The starting design was a 73-residue minibinder set against the XisI protein from Oscillatoriales.

Target sequence: MDSLNNYRQLVKQMLTEYAEIPSFDSGTQNETIFDVENDRYLLLNIGWFNDRRIHHCIIHIDIIDGQVWIQANNTDYLIAEELVAVGIPPESIVLGLQPPDVRLYTAYGVPSKQHQRESLKV

Starting binder: QIIPYPFFKGFLERVKKYHKEWKEVRALIDAEQKNGIPLTEEERKKVADFLLYSEGFSSFDTEENFKEFLKAQ

This is the structural model for those sequences.
Amino acid sequence: MDSLNNYRQLVKQMLTEYAEIPSFDSGTQNETIFDVENDRYLLLNIGWFNDRRIHHCIIHIDIIDGQVWIQANNTDYLIAEELVAVGIPPESIVLGLQPPDVRLYTAYGVPSKQHQRESLKV
Amino acid sequence: QIIPYPFFKGFLERVKKYHKEWKEVRALIDAEQKNGIPLTEEERKKVADFLLYSEGFSSFDTEENFKEFLKAQ
Repeated sequence: MDSLNNYRQLVKQMLTEYAEIPSFDSGTQNETIFDVENDRYLLLNIGWFNDRRIHHCIIHIDIIDGQVWIQANNTDYLIAEELVAVGIPPESIVLGLQPPDVRLYTAYGVPSKQHQRESLKV
Repeated sequence: QIIPYPFFKGFLERVKKYHKEWKEVRALIDAEQKNGIPLTEEERKKVADFLLYSEGFSSFDTEENFKEFLKAQ
């Protein structure tokens, strides 16, 4: 069984289910964006609320070197725990939305050495 | 409903509570990481529990992020 392909399917399924939940306003909608080639998975809320443009990231998950990174979570749900509940080991989950030194204190994994950071190129 | 955008009731109070508790947790982590003062078992559990149940609030960690959220209300 290929765990990477399994993680891809689980992440896509989770975000697809979240996208089916009604948005807070009829002028906006929840949309998924899946870049499977680079393993970037997003859920956005997009539209108009009266005269205000809404373009907001709700959930952003990457898969990097076999680990599932939670890069953004703007929900009340515990996304990492939902991933564990569907079979992803905690050590395969990285809370990208936490500072690196804080991750040592979570129940989840730390990144592999190969992608610890990318420096900004100026 | 399940997508907490600044339009739902009670979210501001939860962000305020999160930000206050985060500062306490950050101080404990700093004491261990920067000063070599080990967390007690109780403190380690408190930190782990907080981080587990606060996943969706991490964007309100810094004073700048917190203040930017308040301005958008």

All structures and binding outcomes described here came from computational prediction, and none was measured.

The binder's first helix lay against a short target helix carrying Asp101, Val102 and Tyr105. Binder residues Ile29, Glu32, Gln33, Leu39, Val47 and Leu51 surrounded that tyrosine, while binder Arg26 formed a salt bridge with the aspartate. The second helix and the loop after it reached target Asn73, Leu78 to Glu81, Leu97 and Tyr108. The binder's N-terminal loop rested on target Tyr18, Ile21, Phe24 and Phe49. This design was the first lead, and each trial was built on and compared with the current lead.

## Trial 1

P4N/G56N/F57K altered binder loops. Gly56 had grazed target Asn73, Asn74 and Thr75, while Pro4 and Phe57 had no lasting contact. Computed binding went down, and the variant could not be placed reliably. Losing glycine's backbone freedom may have strained the loop, though no change was tested alone.

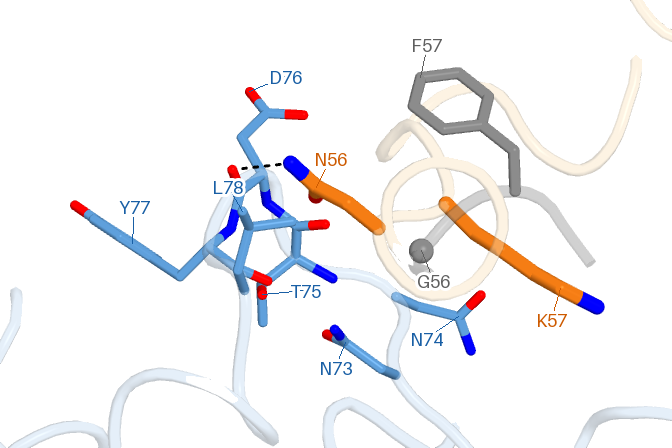
G56N/F57K near target Asn73 to Leu78, with old side chains gray, new ones orange and target residues blue. Dashes in these pictures mark polar contacts in a single prediction; the discussion ignores those that don't recur across predictions.

## Trial 2

In P4A/E32K/E55K, Pro4 became alanine and two glutamates reversed charge. Glu32 had hydrogen-bonded to target Tyr105, and Glu55 to target Asn73 and the backbone of Ile79 and Ala80. Computed binding went down, leaving the pose uncertain. Lysine cannot accept hydrogen bonds as glutamate does, which could have mattered at either site.

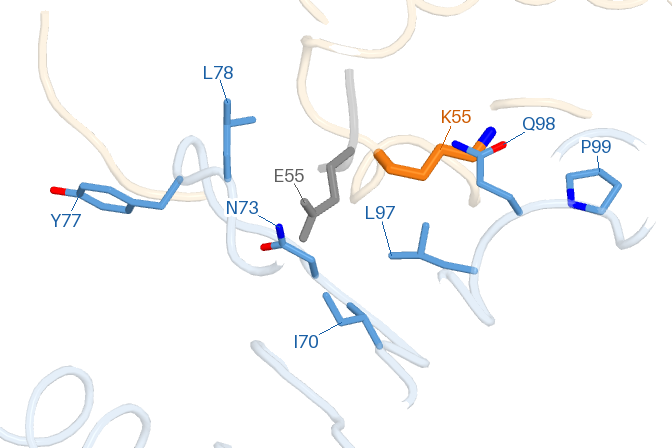
E55K overlaid on the lead's pose, near target Asn73, Leu78 and Leu97.

## Trial 3

F8V/Y53R/S58P replaced residues that had, respectively, brushed target Asp76, leaned on target Leu78 and hydrogen-bonded to the backbone of target Leu97. Computed binding stayed about level, and the lead was kept. Val8 and Pro58 made no lasting contact, and Arg53 only skimmed Leu78. A new contact between binder Phe7 and target Arg52 may have offset the losses.

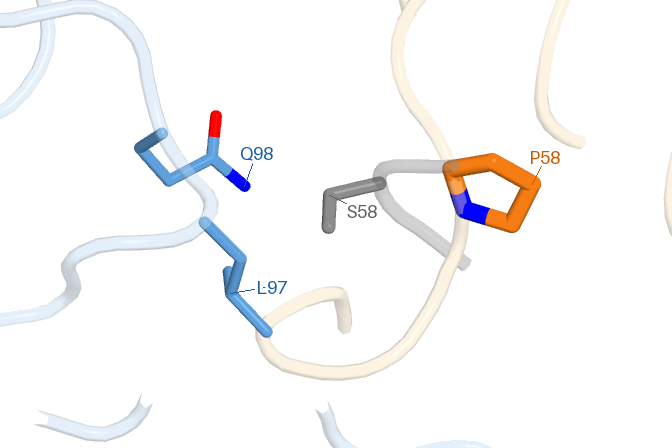
S58P beside target Leu97 and Gln98.

## Trial 4

Q1L/I2V/L39E came next. Gln1 had grazed target Pro22, Ile2 had rested on target Tyr18 and Ile21, and Leu39 on target Tyr105. Computed binding went down sharply, and no dependable pose emerged. A charge beside the tyrosine ring was one plausible cause, inseparable here from the N-terminal changes.

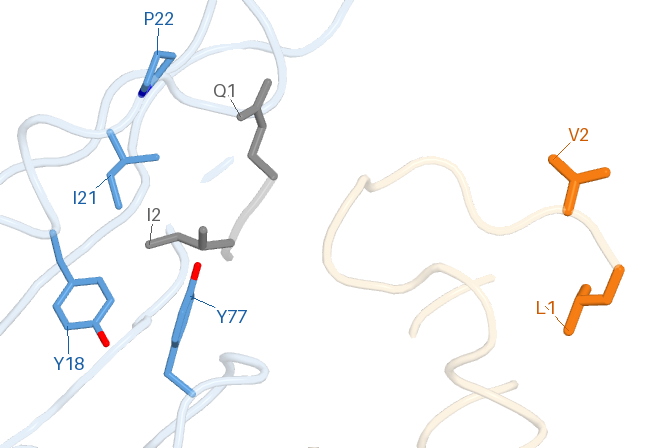
Q1L/I2V overlaid on the lead's pose, near target Tyr18, Ile21, Pro22 and Tyr77.

## Trial 5

I29W enlarged a side chain that had sat against target Val102 and Tyr105. This sent computed binding far down. With no trustworthy pose, the reason could only be inferred: the indole was probably too large for the space isoleucine had filled.

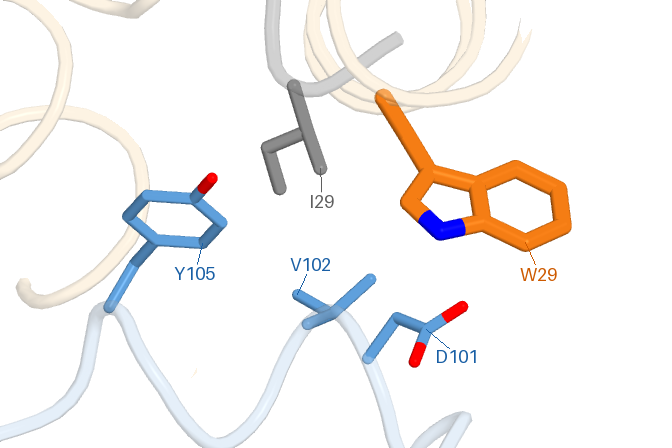
I29W beside target Asp101, Val102 and Tyr105.

## Trial 6

Q33L replaced a glutamine that had touched and hydrogen-bonded to target Tyr105. Computed binding was essentially unchanged, and the change was not kept. Leu33 lay against target Asp101 and Tyr105, suggesting that packing could stand in for this hydrogen bond.

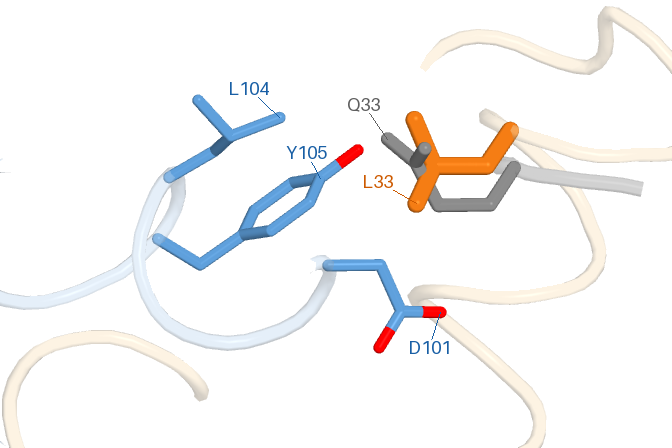
Q33L beside target Asp101, Leu104 and Tyr105.

## Trial 7

E32W/L52N/E55S changed Glu32 at target Tyr105, Leu52 at target Glu81 and Tyr108, and Glu55 at target Asn73 and Leu78 to Ala80. Computed binding went down, and the binder's position became unclear. Serine may have been too short for Glu55's hydrogen bonds, although either other change could have contributed.

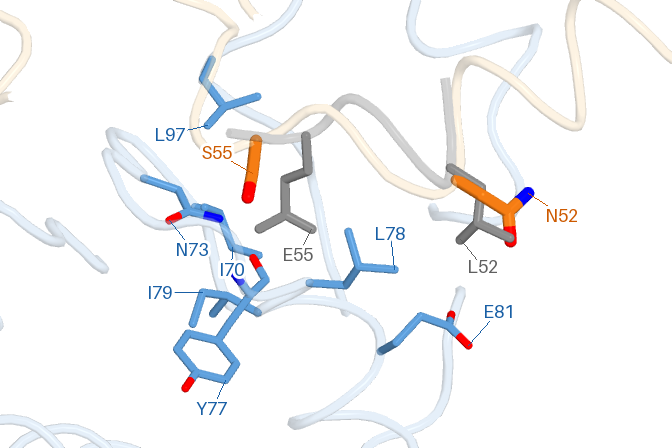
L52N/E55S overlaid on the lead's pose, near target Asn73, Leu78, Ile79 and Glu81.

## Trial 8

Before I3M/E32M/Y53W, Ile3 had brushed target Asn74, Glu32 had bonded to target Tyr105, and Tyr53 had lain on target Leu78. Computed binding went down steeply, without a reliable pose. The missing carboxylate or the larger ring might have been responsible.

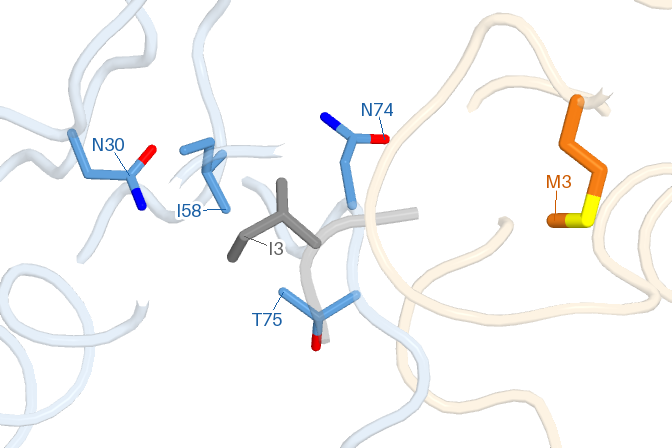
I3M overlaid on the lead's pose, near target Asn30, Ile58, Asn74 and Thr75.

## Trial 9

I2L/F8N altered the N-terminal loop, where Ile2 had met target Tyr18 and Ile21 and Phe8 had skimmed target Asp76. Computed binding held about steady, so the lead stood. Leu2 only grazed target Asn74, and Asn8 had no stable partner. The original contacts apparently contributed little.

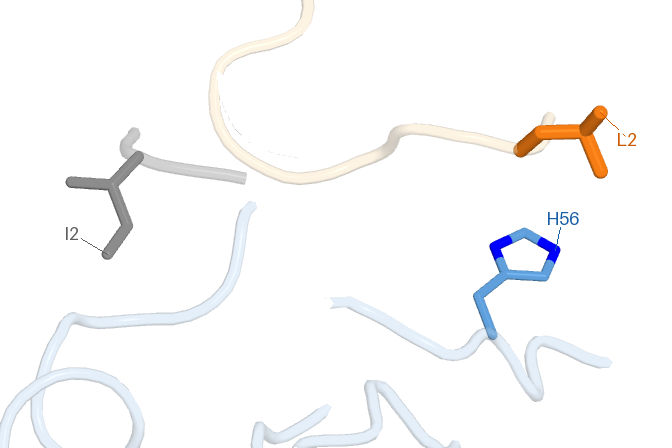
I2L near target His56, with the old binder overlaid on the new pose.

## Trial 10

E32W/Q33Y put aromatic rings in place of neighbors that had both hydrogen-bonded to target Tyr105. Computed binding went down by a wide margin. The complex was poorly defined, perhaps because the rings crowded the tyrosine while displacing its polar partners.

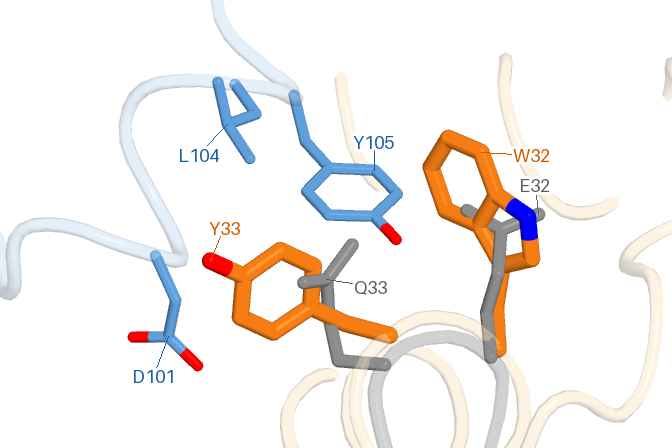
E32W/Q33Y overlaid on the lead's pose, near target Asp101, Leu104 and Tyr105.

## Trial 11

E32F changed only the glutamate bonded to target Tyr105. Computed binding went down, and the variant found no convincing placement. A phenyl ring, unable to supply that hydrogen bond, seemed a poor substitute for the carboxylate.

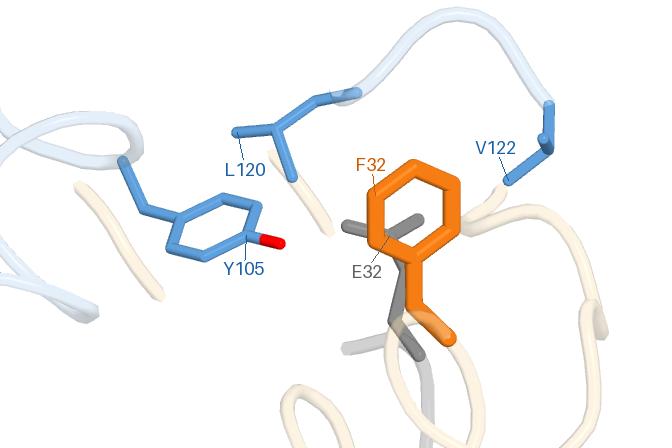
E32F with target Tyr105, Leu120 and Val122.

## Trial 12

A48K lengthened a second-helix residue that had just reached target Tyr105. Computed binding went up, making this variant the current lead. Lys48 rested against target Ala107. Its long, flexible chain probably reached surface that alanine could not, while letting the charge stay in water.

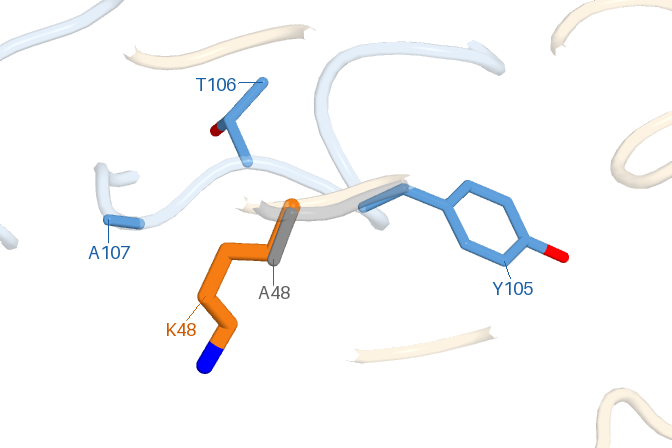
A48K beside target Tyr105, Thr106 and Ala107.

## Trial 13

I3V/E32N shortened Ile3, which had grazed target Asn74, and Glu32, the partner of target Tyr105. Against the new lead, computed binding went down. Both replacements kept those contacts, hydrogen bond included, but binder Gln33 moved its bond from Tyr105 to the backbone of target Asp101. The contacts did not clearly explain the drop; glutamate's length or charge may have mattered.

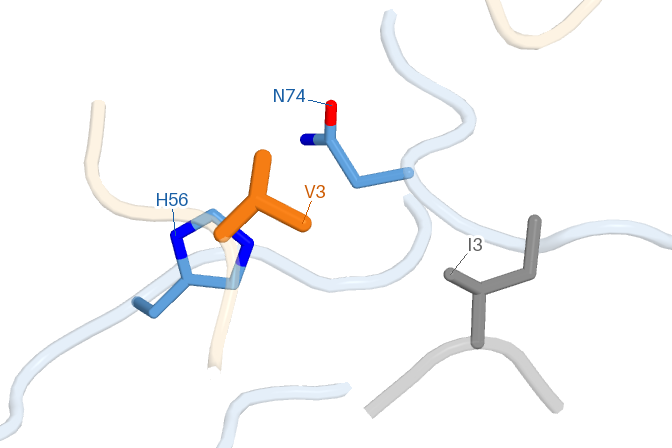
I3V near target His56 and Asn74, with the old binder overlaid on the new pose.

## Trial 14

Q1L/E32F/L52H changed Gln1, whose backbone bonded to target Tyr77 in the current lead, Glu32 at target Tyr105, and Leu52 at target Glu81 and Tyr108. Computed binding went down, and the pose shifted. Leu1 met target His56, while His52 touched target Ala107 and hydrogen-bonded to Tyr108. Phe32 lay on Tyr105 without a hydrogen bond, a likely liability given trial 11.

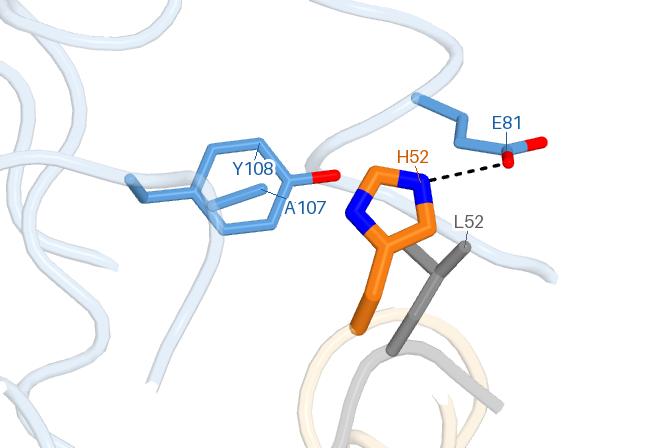
L52H beside target Glu81, Ala107 and Tyr108.

## Trial 15

D61L/T62S lay in the loop after the second helix, where Asp61 had brushed target Pro99 and Thr62 had no regular partner. Computed binding went up, and both changes joined A48K in the lead. Neither new residue consistently touched the target, but binder Ser58 gained a hydrogen bond to target Gln98. The benefit may have come indirectly, through the loop's shape.

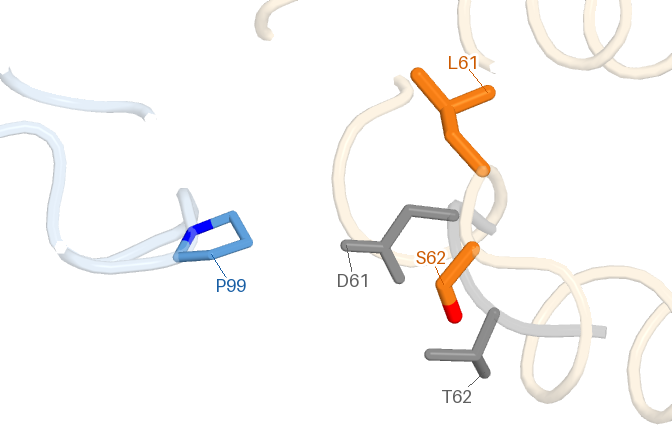
D61L/T62S near target Pro99.

## Trial 16

K48I exchanged the lysine resting on target Ala107 for a branched hydrophobic residue. Computed binding went down markedly. Ile48 scarcely reached target Tyr105, binder Ile29 lost target Val102, and binder Ser58 lost its bond to target Gln98. Branching near the backbone may have disturbed how the helix sat.

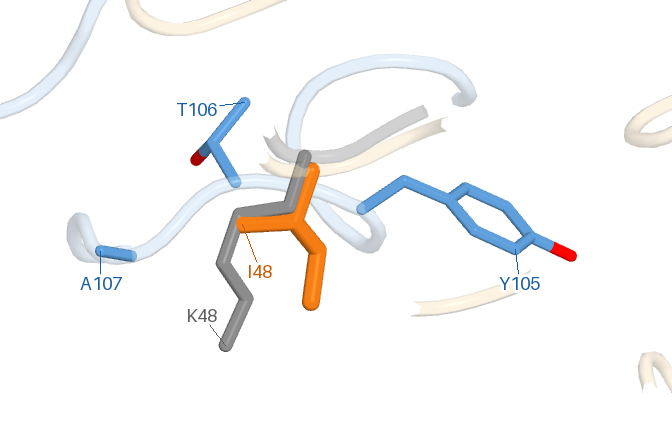
K48I beside target Tyr105, Thr106 and Ala107.

## Trial 17

I29L moved the branch point of the side chain touching target Val102 and Tyr105. With it, computed binding went down. Leu29 kept Tyr105 but lost Val102, and contacts rearranged elsewhere. Together with I29W, this suggested that the site favored isoleucine's particular shape.

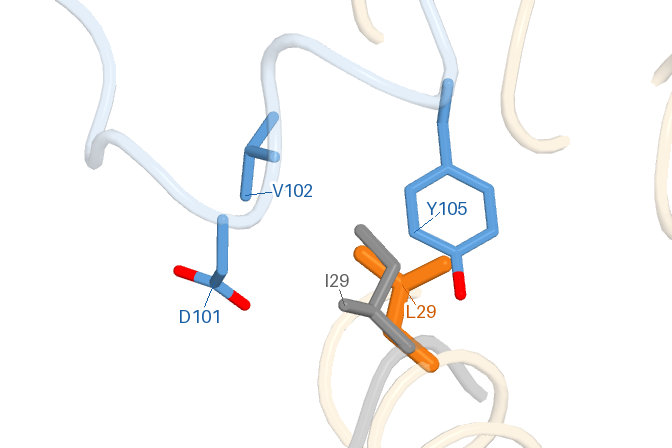
I29L beside target Asp101, Val102 and Tyr105.

## Trial 18

E32A cut the glutamate bonded to target Tyr105 back to a methyl group. Computed binding went down heavily. Ala32 made no lasting contact, binder Gln33 also let go of Tyr105, and binder Leu52 lost target Tyr108. Glu32 therefore seemed to help organize the surrounding interface.

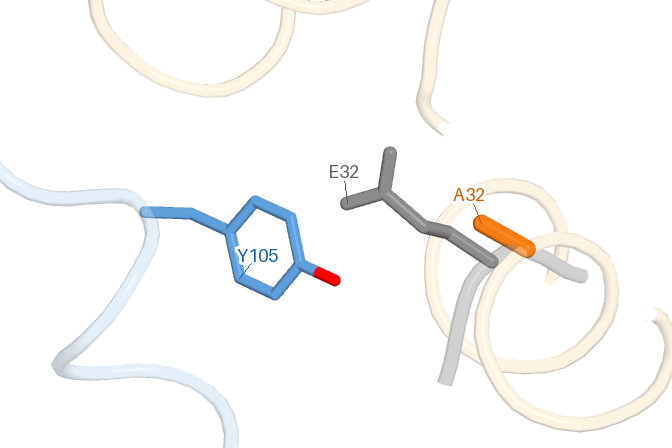
E32A beside target Tyr105.

## Trial 19

Y18F/L52E/S58A changed binder Tyr18, which had no persistent target contact, Leu52, which lay on target Glu81 and Tyr108, and Ser58, which touched target Leu97 and bonded to Gln98. Computed binding went up, and all three changes were kept.

Glu52 lay against target Thr106 and Tyr108 and hydrogen-bonded to the backbone of target Ala107. Ala58 retained Leu97, and Phe18 stayed out of the interface. Binder Leu51 left target Tyr105 and bonded through its backbone to Gln98, while binder Lys48 lost Ala107. The new bonds involving backbone were a plausible explanation, but no change was isolated.

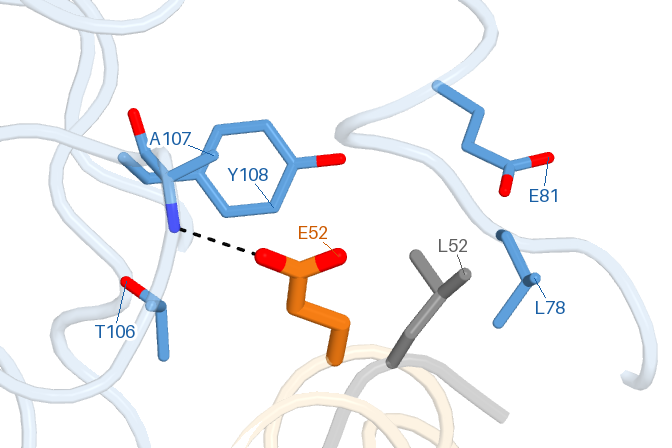
L52E among target Leu78, Glu81, Thr106, Ala107 and Tyr108.

## The resulting design

The trial 19 variant was the best overall, carrying Y18F/A48K/L52E/S58A/D61L/T62S. Its computed binding was far above that of the start, and its interface was predicted with confidence.

Final binder: QIIPYPFFKGFLERVKKFHKEWKEVRALIDAEQKNGIPLTEEERKKVKDFLEYSEGFASFLSEENFKEFLKAQ

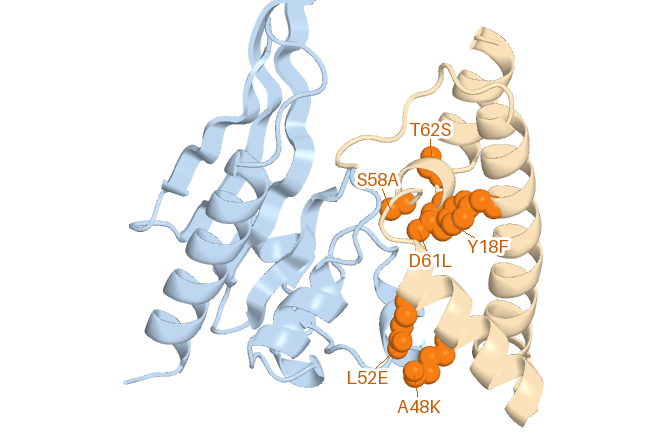
The final complex, with the target pale blue, the binder pale orange and side chains that differ from the start as orange spheres.

## What the predictions favored

The predictions favored a close fit around target Val102 and Tyr105, with isoleucine at binder position 29 and glutamate at 32. Every variant that altered either lowered computed binding, whereas position 33 tolerated leucine. Binder Trp22 on target Pro99 and Val102, the salt bridge from binder Arg26 to target Asp101, and the hydrophobic binder residues Val47 and Leu51 remained in the interface but were never varied.

Binder Glu55 kept its bonds to target Asn73 and the backbone of Ile79 and Ala80, and binder Leu39 stayed on target Tyr105. Both appeared worth preserving, though they were changed only in combinations. Lysine was the preferred residue at binder position 48, even if its contact with target Ala107 did not last. Phe18, Glu52, Ala58, Leu61 and Ser62 in the binder were favored only as members of groups, and positions 2 and 8 seemed permissive.

The predictions argued against enlarging or reshaping binder Ile29, replacing binder Glu32 with a short or aromatic side chain, and putting isoleucine at binder position 48.